# Nanobody variants against a bacterial response regulator

The target is a bacterial response regulator, possibly just one domain of it.

Target sequence: MILAIVDDMIFRGKVEEAAKQMGTPLTIAADAEAALRPGQGWSRVLIDLNLSGGDVVAMIRRLREAHPDVPVVGYCSHVQQNLKTQALEAGCTTVLPRSAFVQQLPELLSVETPPNIPE

Starting nanobody, numbered sequentially like the target: QVQLVESGGGLVQAGDSLRLSCAASGRTFIVLELGWFRQAPGKERERVASIRVALDSTDYADSVKGRFTISRDNAKRTLYLQMNTLKPEDTAVYYCAAKTLNLWYYWGQGTQVTVSS

Structure prediction before any mutation:
């Protein structure tokens, strides 16, 4: 199950449409509350770093504490380098510019089984 | 249609240097980490060196630290491994790999490095 934490209506619509076209199960939330529930198994978290209401950096820290190994992909404007750095330090796996996030939605919403090769 | 191709392997003497290259072709994809792995006969594949792309930070196995250097050229979509002061125990097939959102997903076919005494 992929979780998208997005409150902007335009980006929410883009993520929902891409997931529908691919048949990918998707949960959308306006904040990290859903991701912090015990026993919830997320395969991936997508998060808008410009969420309204609250401190997204603190939210990412809480996400990483609750899900140590889950990929967390943030996105923001390419000019927000300080926010990108803060998000990475807080535990984001990677941070994309908004344009790259939209372009890469098929990959962001694709969960493939890796080869059987130990890490 | 993503392909990773290693080159630069060969037979060298202990103390020599080699530089491995790994060229990526095909569609672009989200890369979290790039790495070099190696596998000697009868042993498990082990990580040699890696770059975390988002932080541009490097990590090395203890056995190669100070002798090997990982680097990349994003414009050429190429990953490098500079191997100095080679030892017989460095003999292995060397693989480049890319870690995606689905772990270490893309792998090259490997290039043989053999270090004689």
């Amino acid at each position: 199950m992929i979780l998208a934490i997005v409150d902007d209506m335009i980006f929410r619509g883009k993520v929902e449409e891409a997931a529908k076209q691919m048949g990918t199960p998707l949960t959308i939330a306006a904040d990290a509350e859903a991701a912090l529930r015990p026993g919830q198994g997320w395969s991936r978290v997508l998060i808008d770093l410009n969420l309204s209401g609250g401190d997204v950096v603190a939210m990412i820290r809480r996400l990483r504490e609750a899900h140590p190994d889950v990929p967390v992909v943030g996105y923001c404007s390419h000019v927000q380098q300080n926010l990108k750095t803060q998000a990475l330090e807080a535990g984001c796996t990677t941070v994309l510019p908004r344009s790259a996030f939209v372009q890469q939605l098929p990959e962001l919403l694709s969960v493939e089984t890796p080869p059987n090769i130990p890490e | 249609q993503v392909q990773l191709v290693e080159s630069g392997g060969g037979l060298v003497q202990a103390g020599d240097s080699l530089r491995l290259s790994c060229a990526a072709s095909g569609r672009t994809f989200i890369v979290l980490e790039l790495g070099w792995f190696r596998q000697a006969p009868g042993k498990e594949r082990e990580r040699v060196a890696s770059i975390r792309v988002a932080l541009d930070s490097t990590d090395y196995a203890d056995s190669v630290k100070g002798r090997f250097t990982i680097s990349r050229d994003n414009a050429k979509r190429t990953l490098y491994l500079q191997m100095n002061t080679l030892k017989p125990e460095d003999t292995a097939v060397y693989y480049c790999a890319a870690k995606t959102l689905n772990l270490w997903y893309y792998w090259g076919q490997g290039t043989q490095v053999t270090v004689s005494s």

Nothing here has been tested at the bench: all structures and effects on binding are computed.

## Round 1: L101R

In the binder's CDR3, L101 lies against target R44, V73 and L108. The swap to arginine is predicted to be strongly deleterious. The variant cannot be placed reliably, probably because a positive charge suits neither the hydrophobic V73 and L108 nor the like-charged R44.

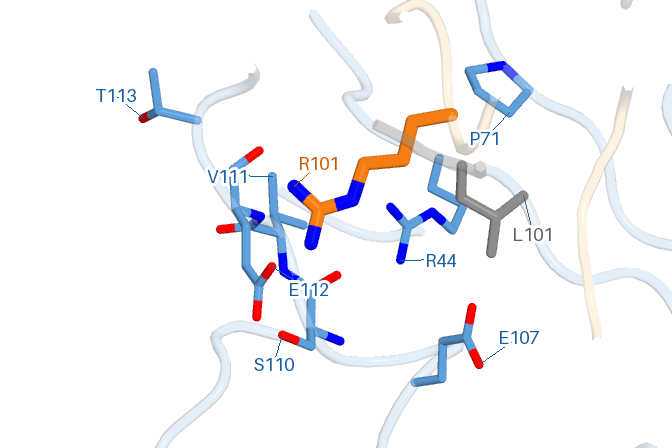
L101R overlaid on the earlier pose near target R44, P71 and E107, with the old side chain gray, the new one orange and target residues blue. In every panel, a dashed line is a polar contact in that particular model; only those that persist from model to model count as bonds in the text.

## Round 2: I30K

CDR1 residue I30 rests on the target helix at Q104, E107 and L108 and makes a backbone hydrogen bond with E107. With lysine here, predicted binding is sharply reduced. No dependable pose emerges. Although E107 offers an opposite charge, burying lysine near L108 may cost too much.

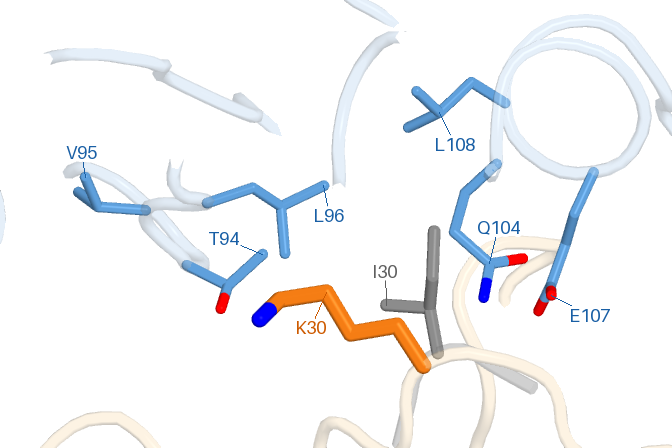
I30K overlaid on the earlier pose near target L96, Q104, E107 and L108.

## Round 3: L55M and L103I

L55 in CDR2 touches target L88, while L103 in CDR3 has no consistent partner. The pair scores far below the running best, still the starting design. Its binding mode is unresolved, and the contacts do not reveal which of these conservative swaps is responsible.

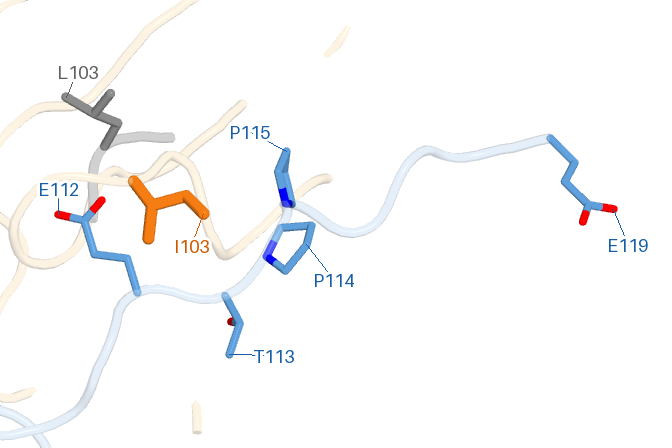
L103I with target E112, T113, P114 and P115.

## Round 4: T28N

T28 in CDR1 only grazes target Q104 and E107. Asparagine is predicted to be neutral and is not kept. It just brushes E107, suggesting that one small polar residue serves as well as another at this edge.

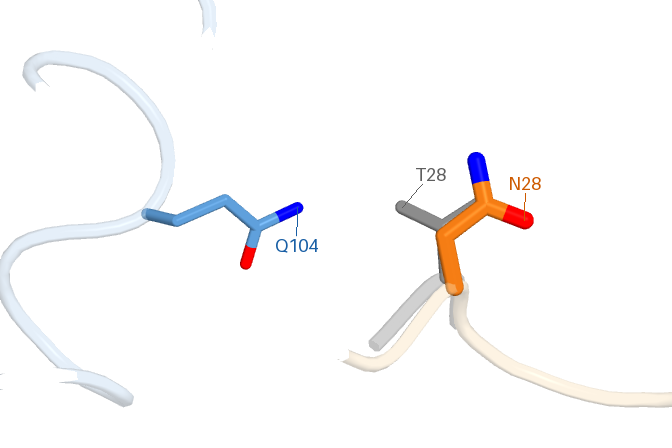
T28N beside target Q104.

## Round 5: L103F

Binder L103, which has no regular hold on the target, becomes phenylalanine. Predicted binding is essentially unchanged, so leucine stays. F103 lies along target E112 to P115 and makes a backbone hydrogen bond with E112. Binder T100 and L101 also gain hydrogen bonds to E112, and N102 to the target's S43 backbone. Extra contacts evidently need not bring a net gain.

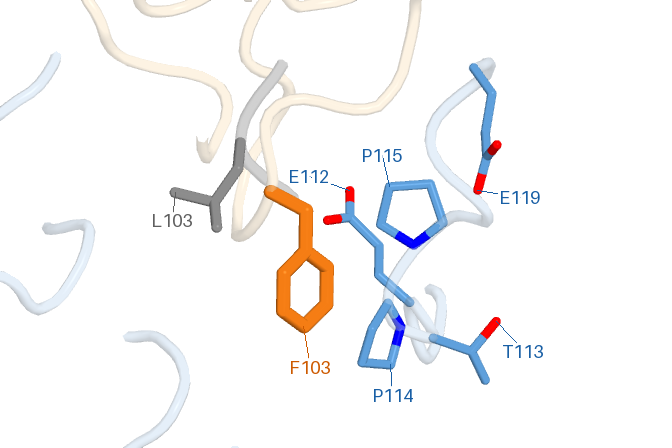
L103F with target E112 to P115 and E119.

## Round 6: F29V and Y105M

F29 in CDR1 skims target E107. Y105 in CDR3 hydrogen-bonds to target E112 and rests against E112, P114 and P115. Together the swaps outperform the start in silico, and this variant becomes the running best.

V29 remains peripheral, while M105 gives up the hydrogen bond and lies along target E112, T113 and P114. Binder L32 now reaches P71, L101 makes a backbone hydrogen bond with R44, and N102 bonds to the S110 backbone. Flexible methionine may let CDR3 settle better, but neither swap is tested alone.

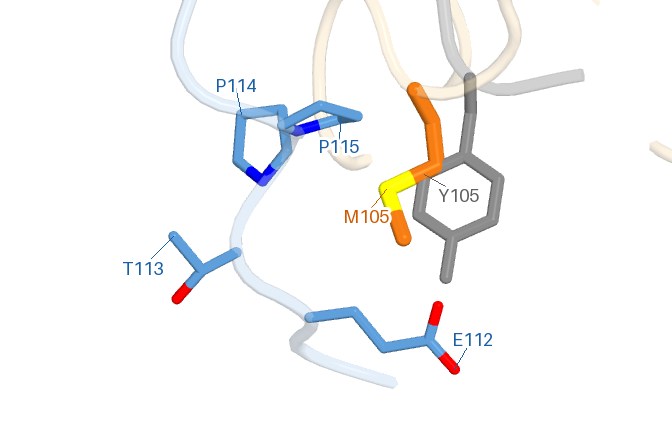
Y105M with target E112, T113, P114 and P115.

## Round 7: L32Y

L32 in CDR1 sits against target P71, T93 and T94. Tyrosine is predicted to weaken binding greatly. The complex has no well-defined pose, plausibly because the ring is too large for a space that accommodates leucine.

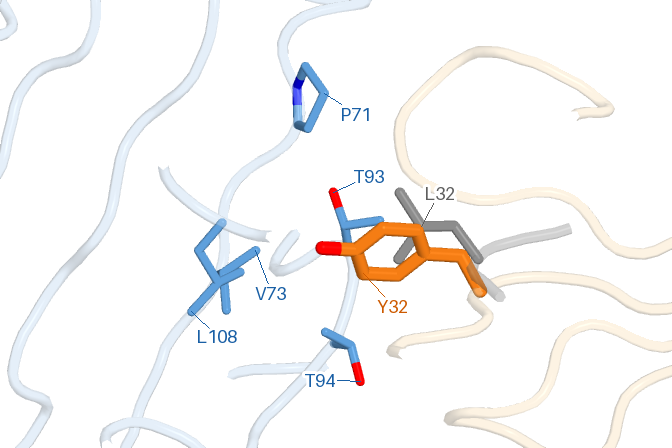
L32Y with target P71, V73, T93 and T94.

## Round 8: I30L and L32F

Both swaps fall in CDR1, where I30 meets target Q104, E107 and L108, and L32 meets P71, T93 and T94. The variant underperforms the running best in silico.

L30 loses L108 and the E107 hydrogen bond, and F32 loses P71. In CDR3, the hydrogen bonds from L101 to target R44 and from N102 to S110 disappear, despite new contacts elsewhere with E89, E112 and P71. A ring at binder position 32 may again fit poorly, though this round cannot separate the swaps.

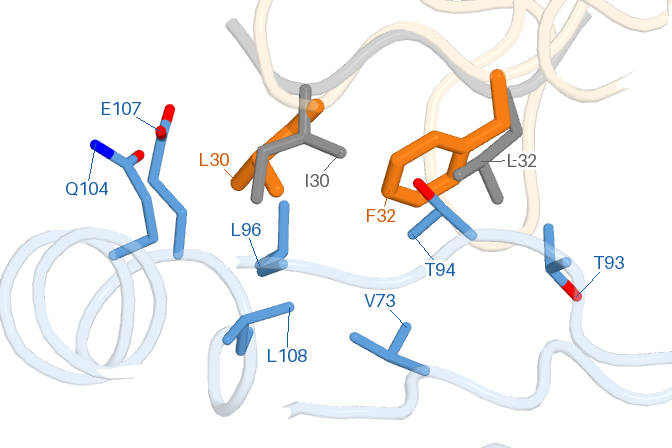
I30L and L32F with target T93, T94, Q104, E107 and L108.

## Round 9: N102I

N102 in CDR3 hydrogen-bonds to target R44 and the backbones of S110 and E112, and touches V111 and E112. Isoleucine scores far below the running best. It keeps only a contact with E112, and binder L32 loses P71. The likely cause is that a hydrocarbon side chain cannot replace the amide's hydrogen bonds.

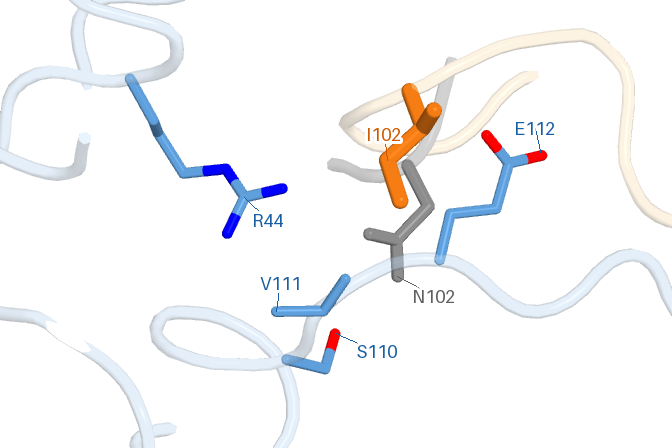
N102I with target R44, S110, V111 and E112.

## Round 10: I30W and W104D

Binder I30 leans on target Q104, E107 and L108, whereas W104 in CDR3 only brushes P114 and P115. The combination is predicted to be highly deleterious. Its placement is uncertain. Tryptophan could crowd the target helix, and aspartate could unsettle CDR3; either might suffice.

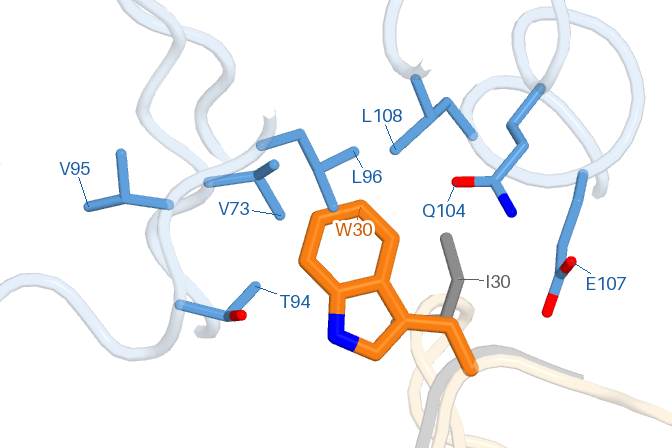
I30W overlaid on the earlier pose near target L96, Q104, E107 and L108.

## Round 11: L32R and N102D

Binder L32 covers target P71, T93 and T94, and N102 bonds to R44, S110 and E112. With both replaced by charged residues, predicted binding is greatly reduced. No trustworthy pose results. Arginine may be too long for its site, and aspartate, though it could pair with R44, cannot donate side-chain hydrogen bonds to backbone carbonyls. Their separate effects are unknown.

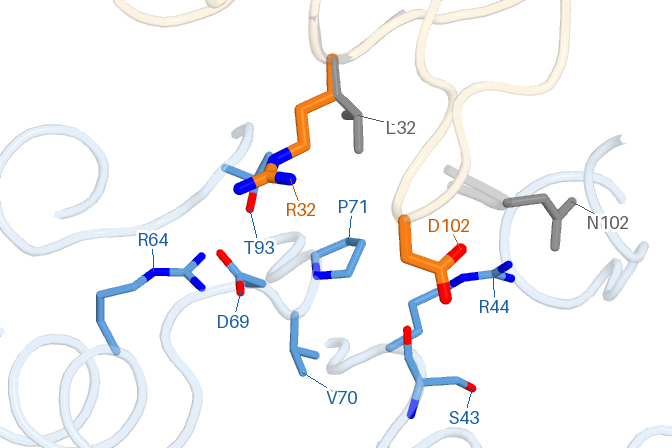
N102D and L32R overlaid on the earlier pose near target R44, P71 and T93.

## Round 12: L103G

In the running best, binder L103 touches target P71. Removing its side chain is predicted to be beneficial, and G103 joins V29 and M105 in the new running best.

Glycine makes no lasting contact, and binder L32 also loses P71, so the contacts do not explain the gain. Since phenylalanine was neutral, bulk alone is unlikely to be the issue. Glycine may instead allow a more comfortable backbone turn beside N102.

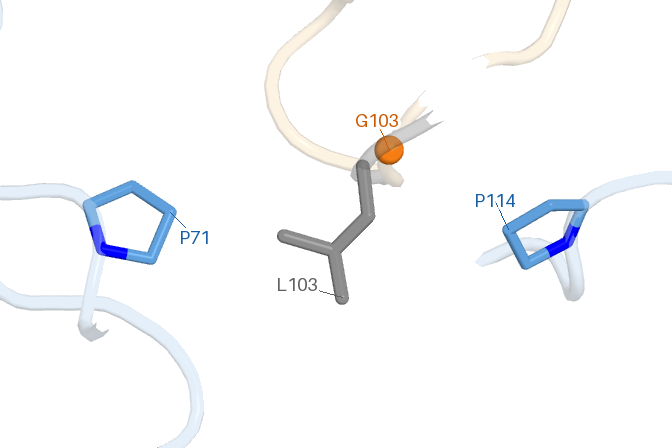
L103G with target P71 and P114.

## Round 13: I30V and L55H

Binder I30 contacts target Q104, E107 and L108, and L55 contacts L88. The double swap is predicted to weaken binding and is dropped.

V30 keeps the E107 hydrogen bond but no longer reaches L108. H55 retains L88, adds T93 and hydrogen-bonds to the backbones of L88 and C92, while binder A54 and L101 gain T94 and V73. The shorter valine or the cost of burying polar histidine could outweigh these additions.

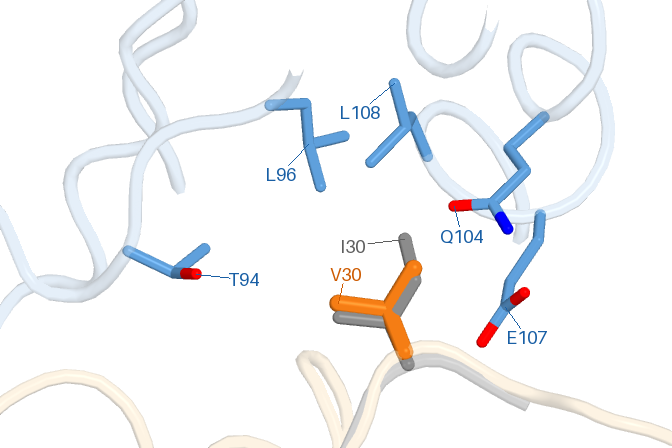
I30V with target L96, Q104, E107 and L108.

## Round 14: I30L

Binder I30, against target Q104, E107 and L108, now changes alone to leucine. The variant scores about level with the running best, which keeps isoleucine.

L30 preserves the backbone hydrogen bond with E107 but loses the close packing. Binder A54 gains T94, and L101 gains P71 and V73, which may compensate. This points to L32F as the likelier liability in round 8, although the background differs.

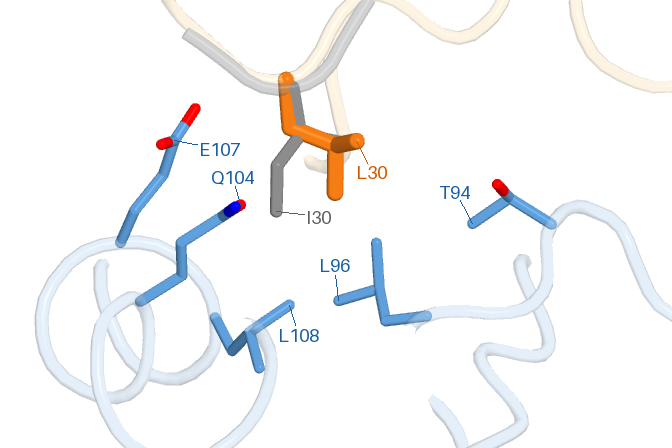
I30L with target T94, L96, Q104, E107 and L108.

## Round 15: N102F

Phenylalanine replaces binder N102, the hydrogen-bond partner of target R44, S110 and E112. It underperforms heavily in silico. The ring spreads over target S110 to P114, but those hydrogen bonds vanish. Binder L101 also loses its bond with R44, and M105 loses E112. As with isoleucine, nonpolar contact seems a poor substitute for the amide.

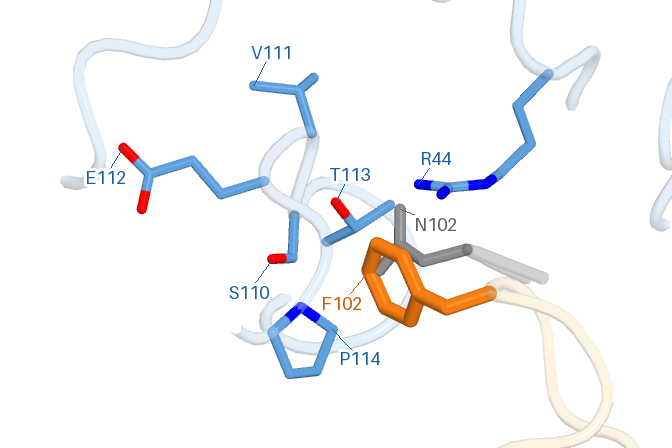
N102F with target R44 and S110 to P114.

## Round 16: W104V

Binder W104 has only glancing contact with target P114 and P115. Valine is predicted to be severely deleterious. It grazes the same prolines, but the nanobody shifts. Binder L101 loses L108 and its R44 hydrogen bond, and N102 loses its S110 bond, while A54 and L101 pick up K84 and V73. Tryptophan may support the shape of CDR3, a role its own target contacts would not reveal.

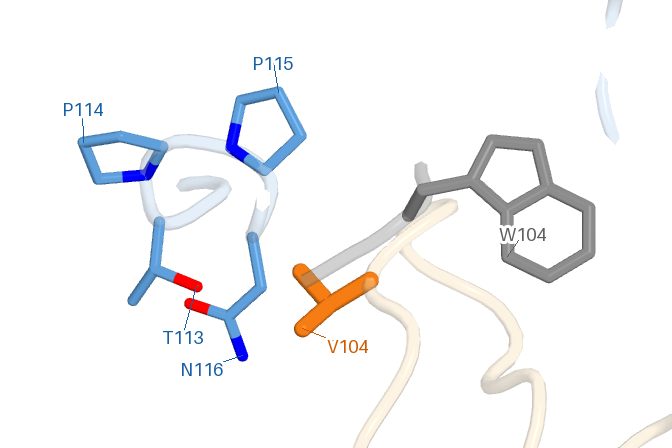
W104V with target T113, P114, P115 and N116.

## The final design

The best design overall comes from round 12 and carries F29V, L103G and Y105M. It scores far above the start in predicted binding, and its modelled interface is moderately confident.

Final sequence: QVQLVESGGGLVQAGDSLRLSCAASGRTVIVLELGWFRQAPGKERERVASIRVALDSTDYADSVKGRFTISRDNAKRTLYLQMNTLKPEDTAVYYCAAKTLNGWMYWGQGTQVTVSS

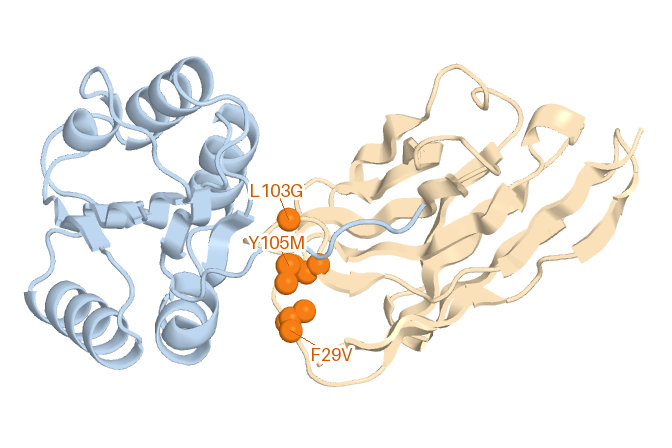
The final complex, with the target pale blue, the binder pale orange and side chains that differ from the start as orange spheres.

## What this target wants from a binder

The predictions favor medium-sized aliphatic side chains at the main packing sites: binder L101 against target R44 and L108, L32 against T93 and T94, and isoleucine or leucine at position 30, with a backbone hydrogen bond to E107. Binder A54 and L55 cover target L88, though neither is varied alone.

They also favor asparagine at binder position 102, bonding to target R44 and the S110 and E112 backbones, followed by glycine at 103 and tryptophan at 104. M105, supported only together with V29, follows target E112 to P114. Framework Q39, R45 and W107 meet the target's tail at I117 to E119, but their importance is untested.

The predictions argue against positive charge at binder positions 30 and 101, aromatic rings at 32, hydrophobic replacements at 102 and shrinking W104. They give no reason to prefer a swap merely because it adds contacts.